Interviewer: The target is the gamma-butyrobetaine hydroxylase-like N-terminal domain-containing protein from a Poribacteria bacterium: MNEYQPVEIRRLSNSLFIQWKDGIESECTYRILRQNCPCARCDALRIEKNPLQILPSEEYWEELQIVNIQKVGKYAIRIQWSDGHKTGIYTYDFLRELIEL

The starting design is a 78-residue minibinder: SNNPNGSGNGAGPAVFREILEEQYRELVEELIRRGKASRRNIRRDFRRYLMKLKEAFRDDPDLLRVVEDIARKYGVRL

A model of the two together, with the target as the first chain:
């Protein structure tokens, strides 16, 4: 059930801050958010275990920013990333659970 | 620092449809790149994704209709 509602979502230097309607406050790094992007392509990529894959540098993660956040219905946001990735739809339940990791 | 209402009232059905169309395209391109593009693989992976959206938007009939329309367009059974 999508019961978690943010009252504020704020971009910090390397993380997303969320204040929830139930009074809980959450913070999730951009690296964690991006690595766990729930879009169809990123989900398929997580299945791949190719050791010859070129992995992003630490500089990539240090420079990664959120360019835009757009509400999608009542239960989610779309995040556009500075690396050009823009199809991730993050439900509020997903965001709430991701922070507990 | 944008917040949930930084882009106005949020994406409606038309924008949501555009996002799902792009997700399909990105999935197909990725499977082609990996040499795994087949009708079965594309439909399996896209169905897995659309089922998550169907559950997430079960109380939003306008967005749920978009999910169902997109599934029908690409031959995905939900």
């Amino acid at each position: 059930m999508n019961e978690y509602q943010p009252v504020e979502i704020r971009r910090l230097s390397n993380s997303l801050f969320i204040q929830w309607k139930d009074g809980i406050e959450s913070e999730c790094t951009y690296r964690i958010l991006r690595q766990n992007c729930p879009c169809a392509r990123c989900d398929a990529l997580r299945i791949e275990k190719n050791p010859l894959q070129i992995l992003p540098s630490e500089e990539y993660w240090e420079e990664l920013q959120i360019v835009n956040i757009q509400k999608v219905g009542k239960y989610a946001i779309r995040i556009q990333w500075s690396d050009g990735h823009k199809t991730g739809i993050y439900t509020y339940d997903f965001l709430r659970e991701l922070i507990e990791l | 620092s944008n917040n949930p209402n930084g882009s106005g009232n949020g994406a409606g059905p038309a924008v949501f449809r555009e996002i799902l169309e792009e997700q399909y395209r990105e999935l197909v391109e990725e499977l082609i790149r990996r040499g795994k593009a087949s009708r079965r693989n594309i439909r399996r992976d896209f169905r897995r994704y659309l089922m998550k959206l169907k559950e997430a938007f079960r109380d939003d009939p306008d967005l749920l209709r978009v999910v169902e329309d997109i599934a029908r367009k690409y031959g995905v059974r939900l």

Where does it sit?

Designer: Its first two helices cover target V72, T87 and I89 and the stretch from target C39 to E48, while its N-terminal tail pairs with the backbone of target K71. Every structure and binding outcome here is computed, with nothing measured. Residues are the binder's unless marked as the target's.

Interviewer: The first round is N2F. N2, in the tail, has no lasting contact. Would the binder bind better or worse?

Designer: Better, by prediction, so this becomes the working design. F2 forms a backbone hydrogen bond with target I9 and nestles among target I9, I69, K71 and I77. P4 also settles against the target. Anchoring the tail may help, though the ring need not be the cause.

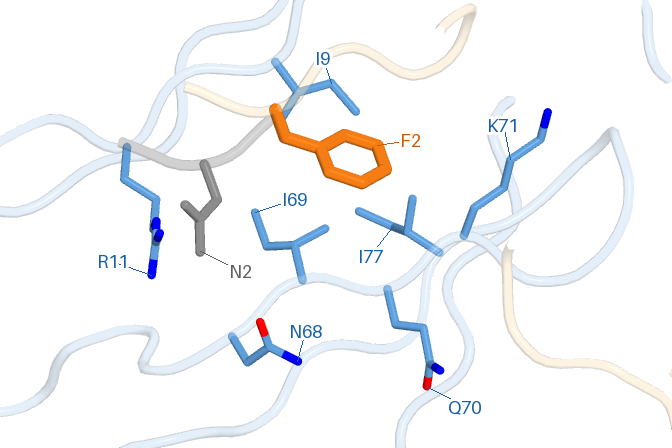
N2F near target I9, I69, K71 and I77, with the old side chain gray, the new one orange and target residues blue. The close-ups each come from a single predicted structure, whose polar contacts are dashed; the description keeps to bonds found in a majority of the models.

Interviewer: In R34W+K52Y+F57R, R34 and K52 start with salt bridges to target E48 and D43, and F57 rests on target V72 and A76. Is binding better, or not?

Designer: Not. It's predicted to be far worse. W34 and Y52 find new contacts, but both bridges vanish and R57 loses touch. Lost charge pairing or lost hydrophobic cover could each contribute.

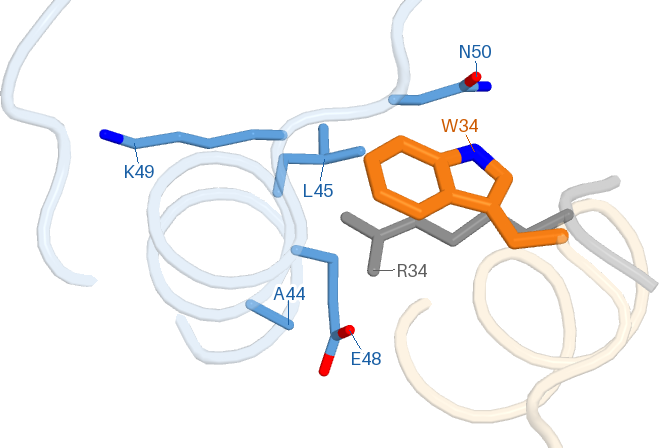
R34W beside target L45, E48, K49 and N50.

Interviewer: S1 touches target R10, Q23 hydrogen-bonds to the backbone of target A40 and T87, and E30 pairs with target R41. Does S1Q+Q23Y+E30D make a weaker binder?

Designer: Yes, a far weaker one in the model. Q1 shifts to target R11, Y23 loses the bond to target T87, and the shorter D30 loses the salt bridge. Helix 1 may fit less snugly, but no single substitution is isolated.

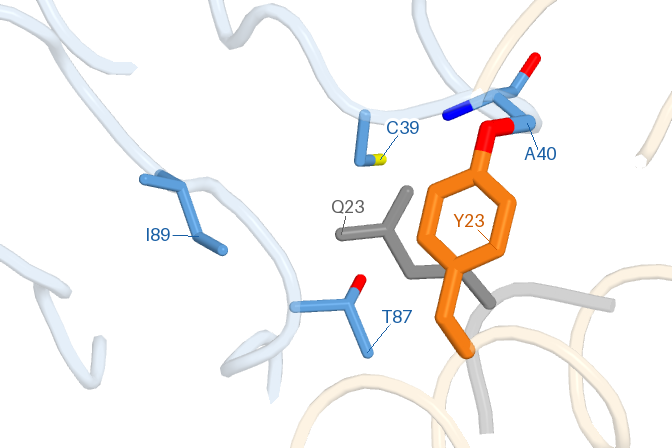
Q23Y among target C39, A40, T87 and I89.

Interviewer: F2 sits against the target's strands, A56's backbone bonds to target N2, and L63 touches target V72. Does F2R+A56G+L63M impair binding?

Designer: No, predicted binding is left intact, but only improvements are carried forward. R2 disengages, G56 keeps its bond, and M63 meets target G73. A new backbone bond from A11 to target G73 may compensate.

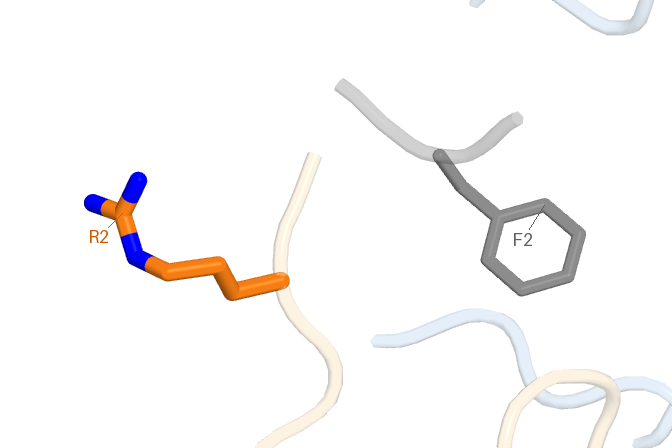
F2R, with the old binder laid onto the new pose and no target residue close enough to draw.

Interviewer: E22 lies against target K86 and T87, E55 grazes target M1, and F57 covers target V72 and A76. Is E22D+E55A+F57Q affinity-enhancing, affinity-reducing or neutral?

Designer: Strongly affinity-reducing, as computed. D22 and Q57 make only glancing contacts, and A55 none that last. Both rounds replacing F57 fare badly, suggesting its hydrophobic ring matters, though neither changes it alone.

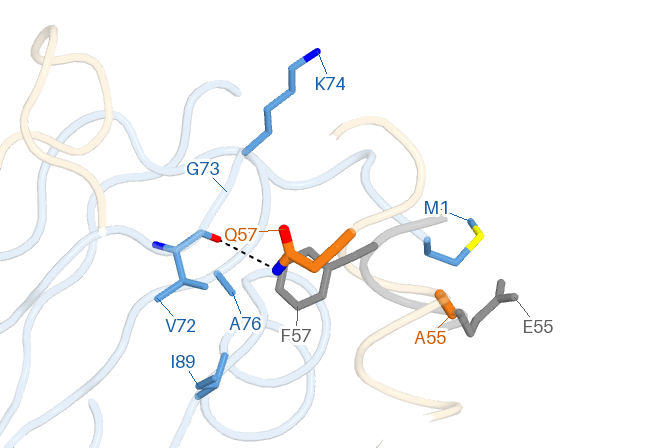
F57Q and E55A with target M1, V72, G73, K74 and A76.

Interviewer: F2W+N5G+R34W replaces the ring beside target I9, along with N5, bonded to the backbone of target P6, and R34, paired with target E48. Better or worse?

Designer: Neither; predicted binding is similar. W2 keeps phenylalanine's contacts, G5 lets go, and W34 lies against target A44, L45, E48 and N50. The R34 salt bridge seems replaceable here.

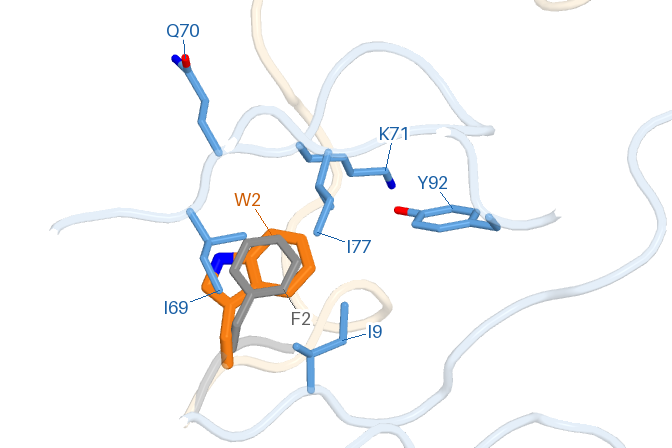
F2W among target I9, I69, K71 and I77.

Interviewer: E26, on helix 1, touches target R41 and hydrogen-bonds to target T87. Is binding better after E26R?

Designer: Not better; unchanged in the model. R26 loses target T87 but stays against target R41 despite their like charges, so this position appears tolerant.

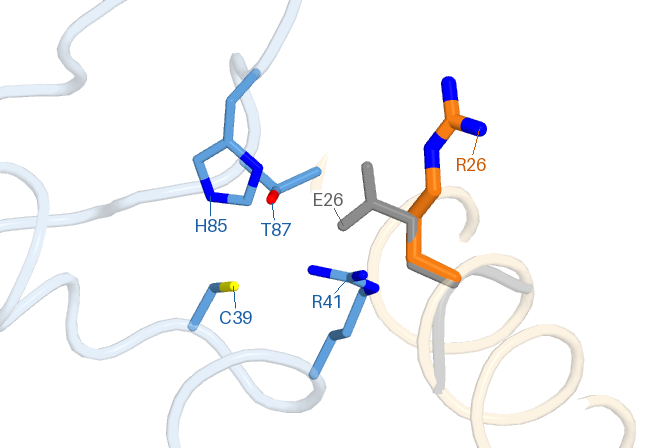
E26R near target R41 and T87.

Interviewer: L63, on helix 3, rests on target V72. Might L63Y make a weaker binder?

Designer: Not weaker; predicted stronger, in fact, and it joins the working design. Y63 spans target V72 and G73, while D59 and D60 gain hydrogen bonds to target K74. The larger side chain may help seat the neighbouring binder loop.

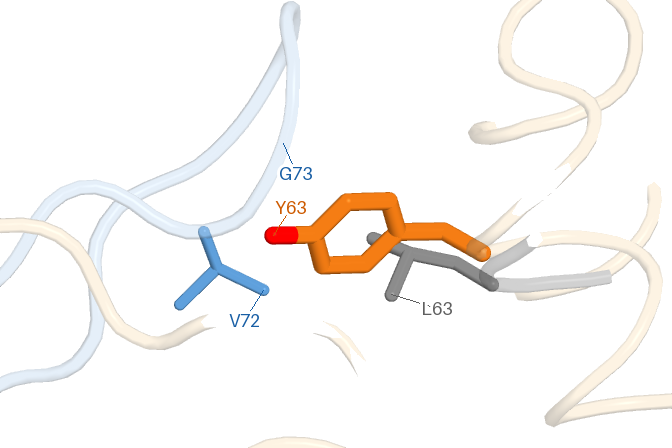
L63Y beside target V72 and G73.

Interviewer: F2 now touches target I9, I69, Q70, K71 and I77. Does F2E impair binding?

Designer: No, computed binding holds. E2 gives up the packing but keeps the backbone bond to target I9 and gains a salt bridge with target R11, perhaps an even trade. The working design keeps F2.

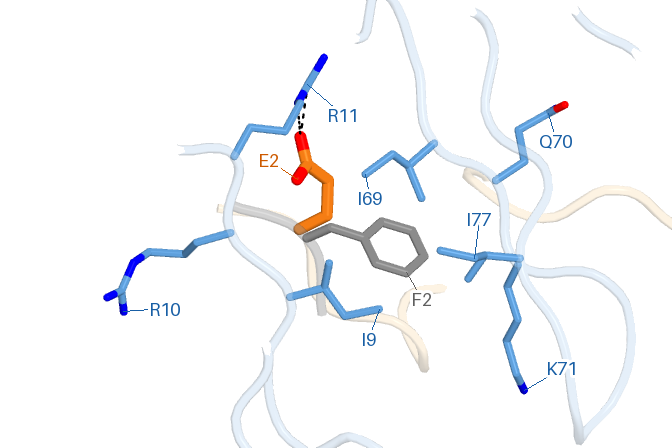
F2E near target I9, R11, I69 and I77.

Interviewer: S1 contacts target E8 and R10, Y49 covers target P38 through A40, and D60 meets target K74 and Y75. How would you classify S1E+Y49R+D60N?

Designer: Neutral, by prediction. E1 and R49 form salt bridges with target R11 and D43, and N60 holds target K74. But K52 loses its own bridge to target D43, so gains and losses may cancel.

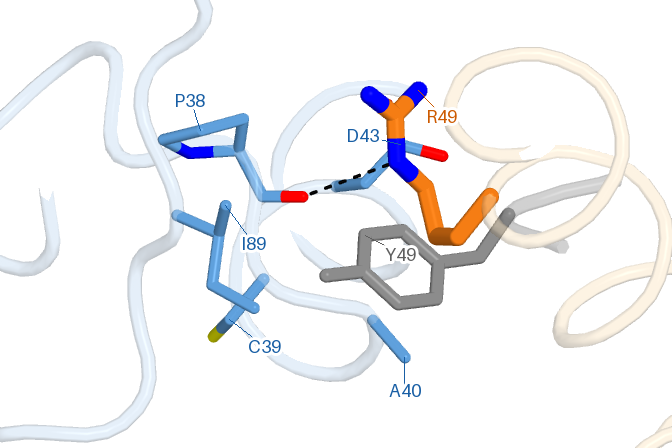
Y49R near target P38, A40 and D43.

Interviewer: E26Q removes the charge from the glutamate touching target R41 and T87. Would binding be better or worse?

Designer: Neither; it's expected to be similar. Q26 still touches target R41 and hydrogen-bonds to target T87. As with arginine, the negative charge looks dispensable.

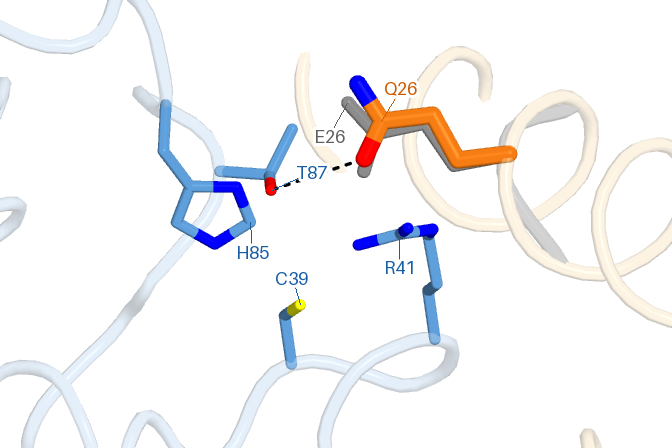
E26Q near target R41 and T87.

Interviewer: E55, on helix 2, only brushes target M1 and N2. Is binding better after E55I, or not?

Designer: Not better; the prediction is unchanged. I55 merely skims target N2, probably burying too little surface to matter.

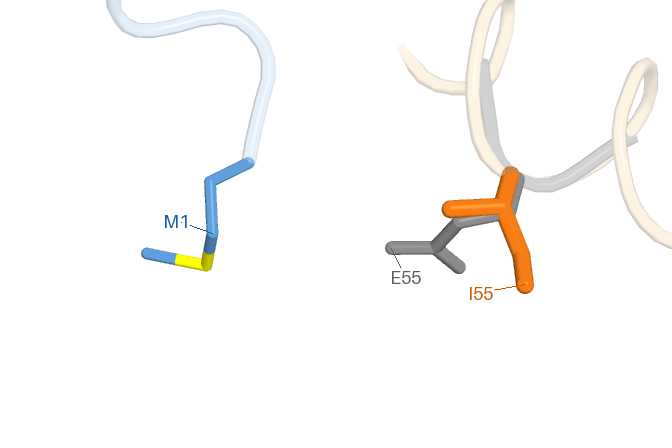
E55I near target M1.

Interviewer: F46, also on helix 2, leans on target A40. Could you tell me whether F46R weakens binding?

Designer: Yes, it gives a weaker binder in the model. R46 makes no stable contact, and Y49 loses target P38. A charged side chain probably suits this small nonpolar patch poorly.

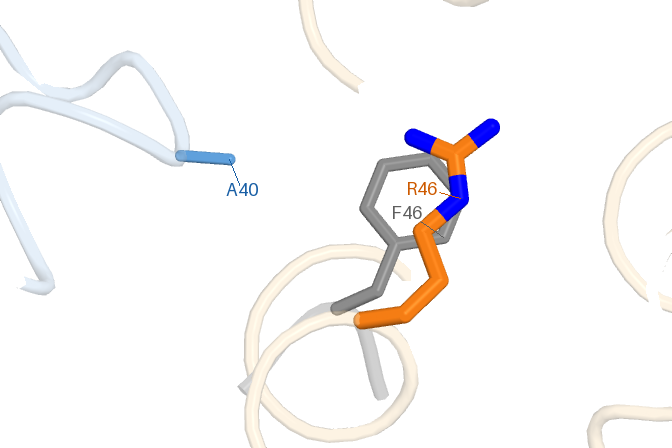
F46R near target A40.

Interviewer: N3, in the tail, grazes target V7. Does N3V impair binding?

Designer: No, modelled binding is preserved. V3 is just as peripheral, which likely explains it, while P4 trades its backbone bond to target K71 for contact with target I9.

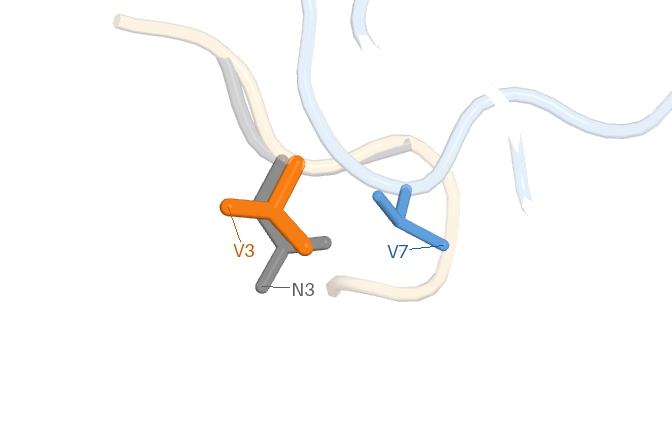
N3V beside target V7.

Interviewer: In the working design, P4 has that bond and lies along target P6, V7 and E8. Is P4Q affinity-enhancing, affinity-reducing or neutral?

Designer: Neutral, as computed. Q4 hardly reaches target K71, and S1 and F2 shed some contacts too. The contacts don't explain why this costs nothing.

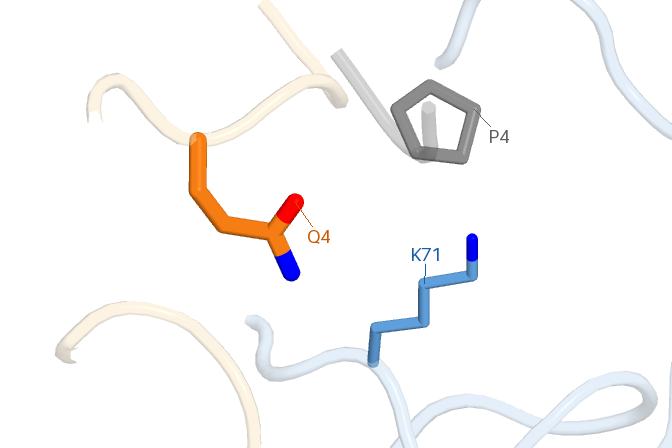
P4Q near target K71, with the old binder laid onto the new pose.

Interviewer: N9 bonds to the backbone of target I69 and K71, E30 pairs with target R41 and touches target L45, and Y49 covers target P38 through A40. Better or worse after N9G+E30F+Y49A?

Designer: Better, by prediction, and all three are kept. G9 only brushes target Q70, F30 spreads over target R41, A44 and L45, and A49 retains target A40. L53 gains contact with target I89, and F57 with target Y75. The ring may suit the target helix's nonpolar face while alanine lets helix 2 settle, but the credit can't be divided.

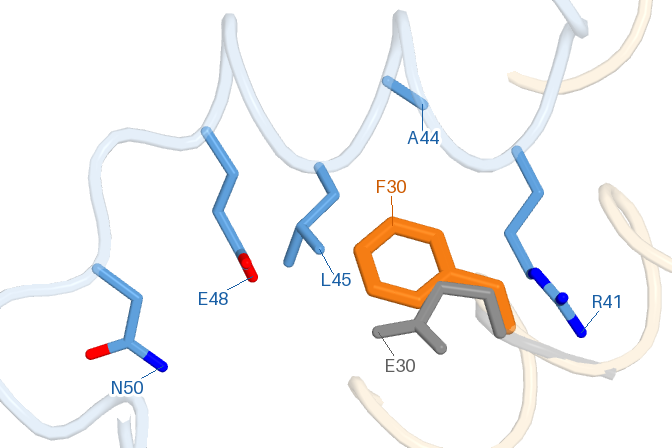
E30F beside target R41, A44 and L45.

Interviewer: Which design comes out best overall?

Designer: The one carrying N2F+N9G+E30F+Y49A+L63Y, predicted to bind far better than the start, with a confidently modelled interface: SFNPNGSGGGAGPAVFREILEEQYRELVEFLIRRGKASRRNIRRDFRRALMKLKEAFRDDPDYLRVVEDIARKYGVRL

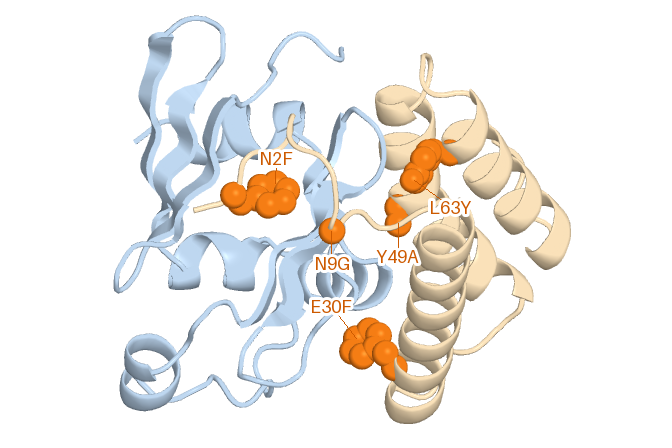
The final complex, target pale blue and binder pale orange, with side chains that differ from the start as orange spheres.

Interviewer: So what does this target want from a binder?

Designer: The predictions favor hydrophobic cover over target V72 and I89, supplied by F16, I19, L53, F57 and Y63, and over target A40, where F46 sits. Q23 provides hydrogen bonds to the target's backbone, and positive side chains at 34, 36, 48 and 52 meet target E48 and D43. Phenylalanine at 30 is favored together with small residues at 9 and 49.

In the tail, an aromatic residue or glutamate at 2 can pair with the backbone of target I9. Positions 3, 4, 26 and 55 tolerate the substitutions tried. The predictions argue against arginine at 46 and, less certainly because those substitutions come in groups, against polar residues at 57 or tyrosine at 23.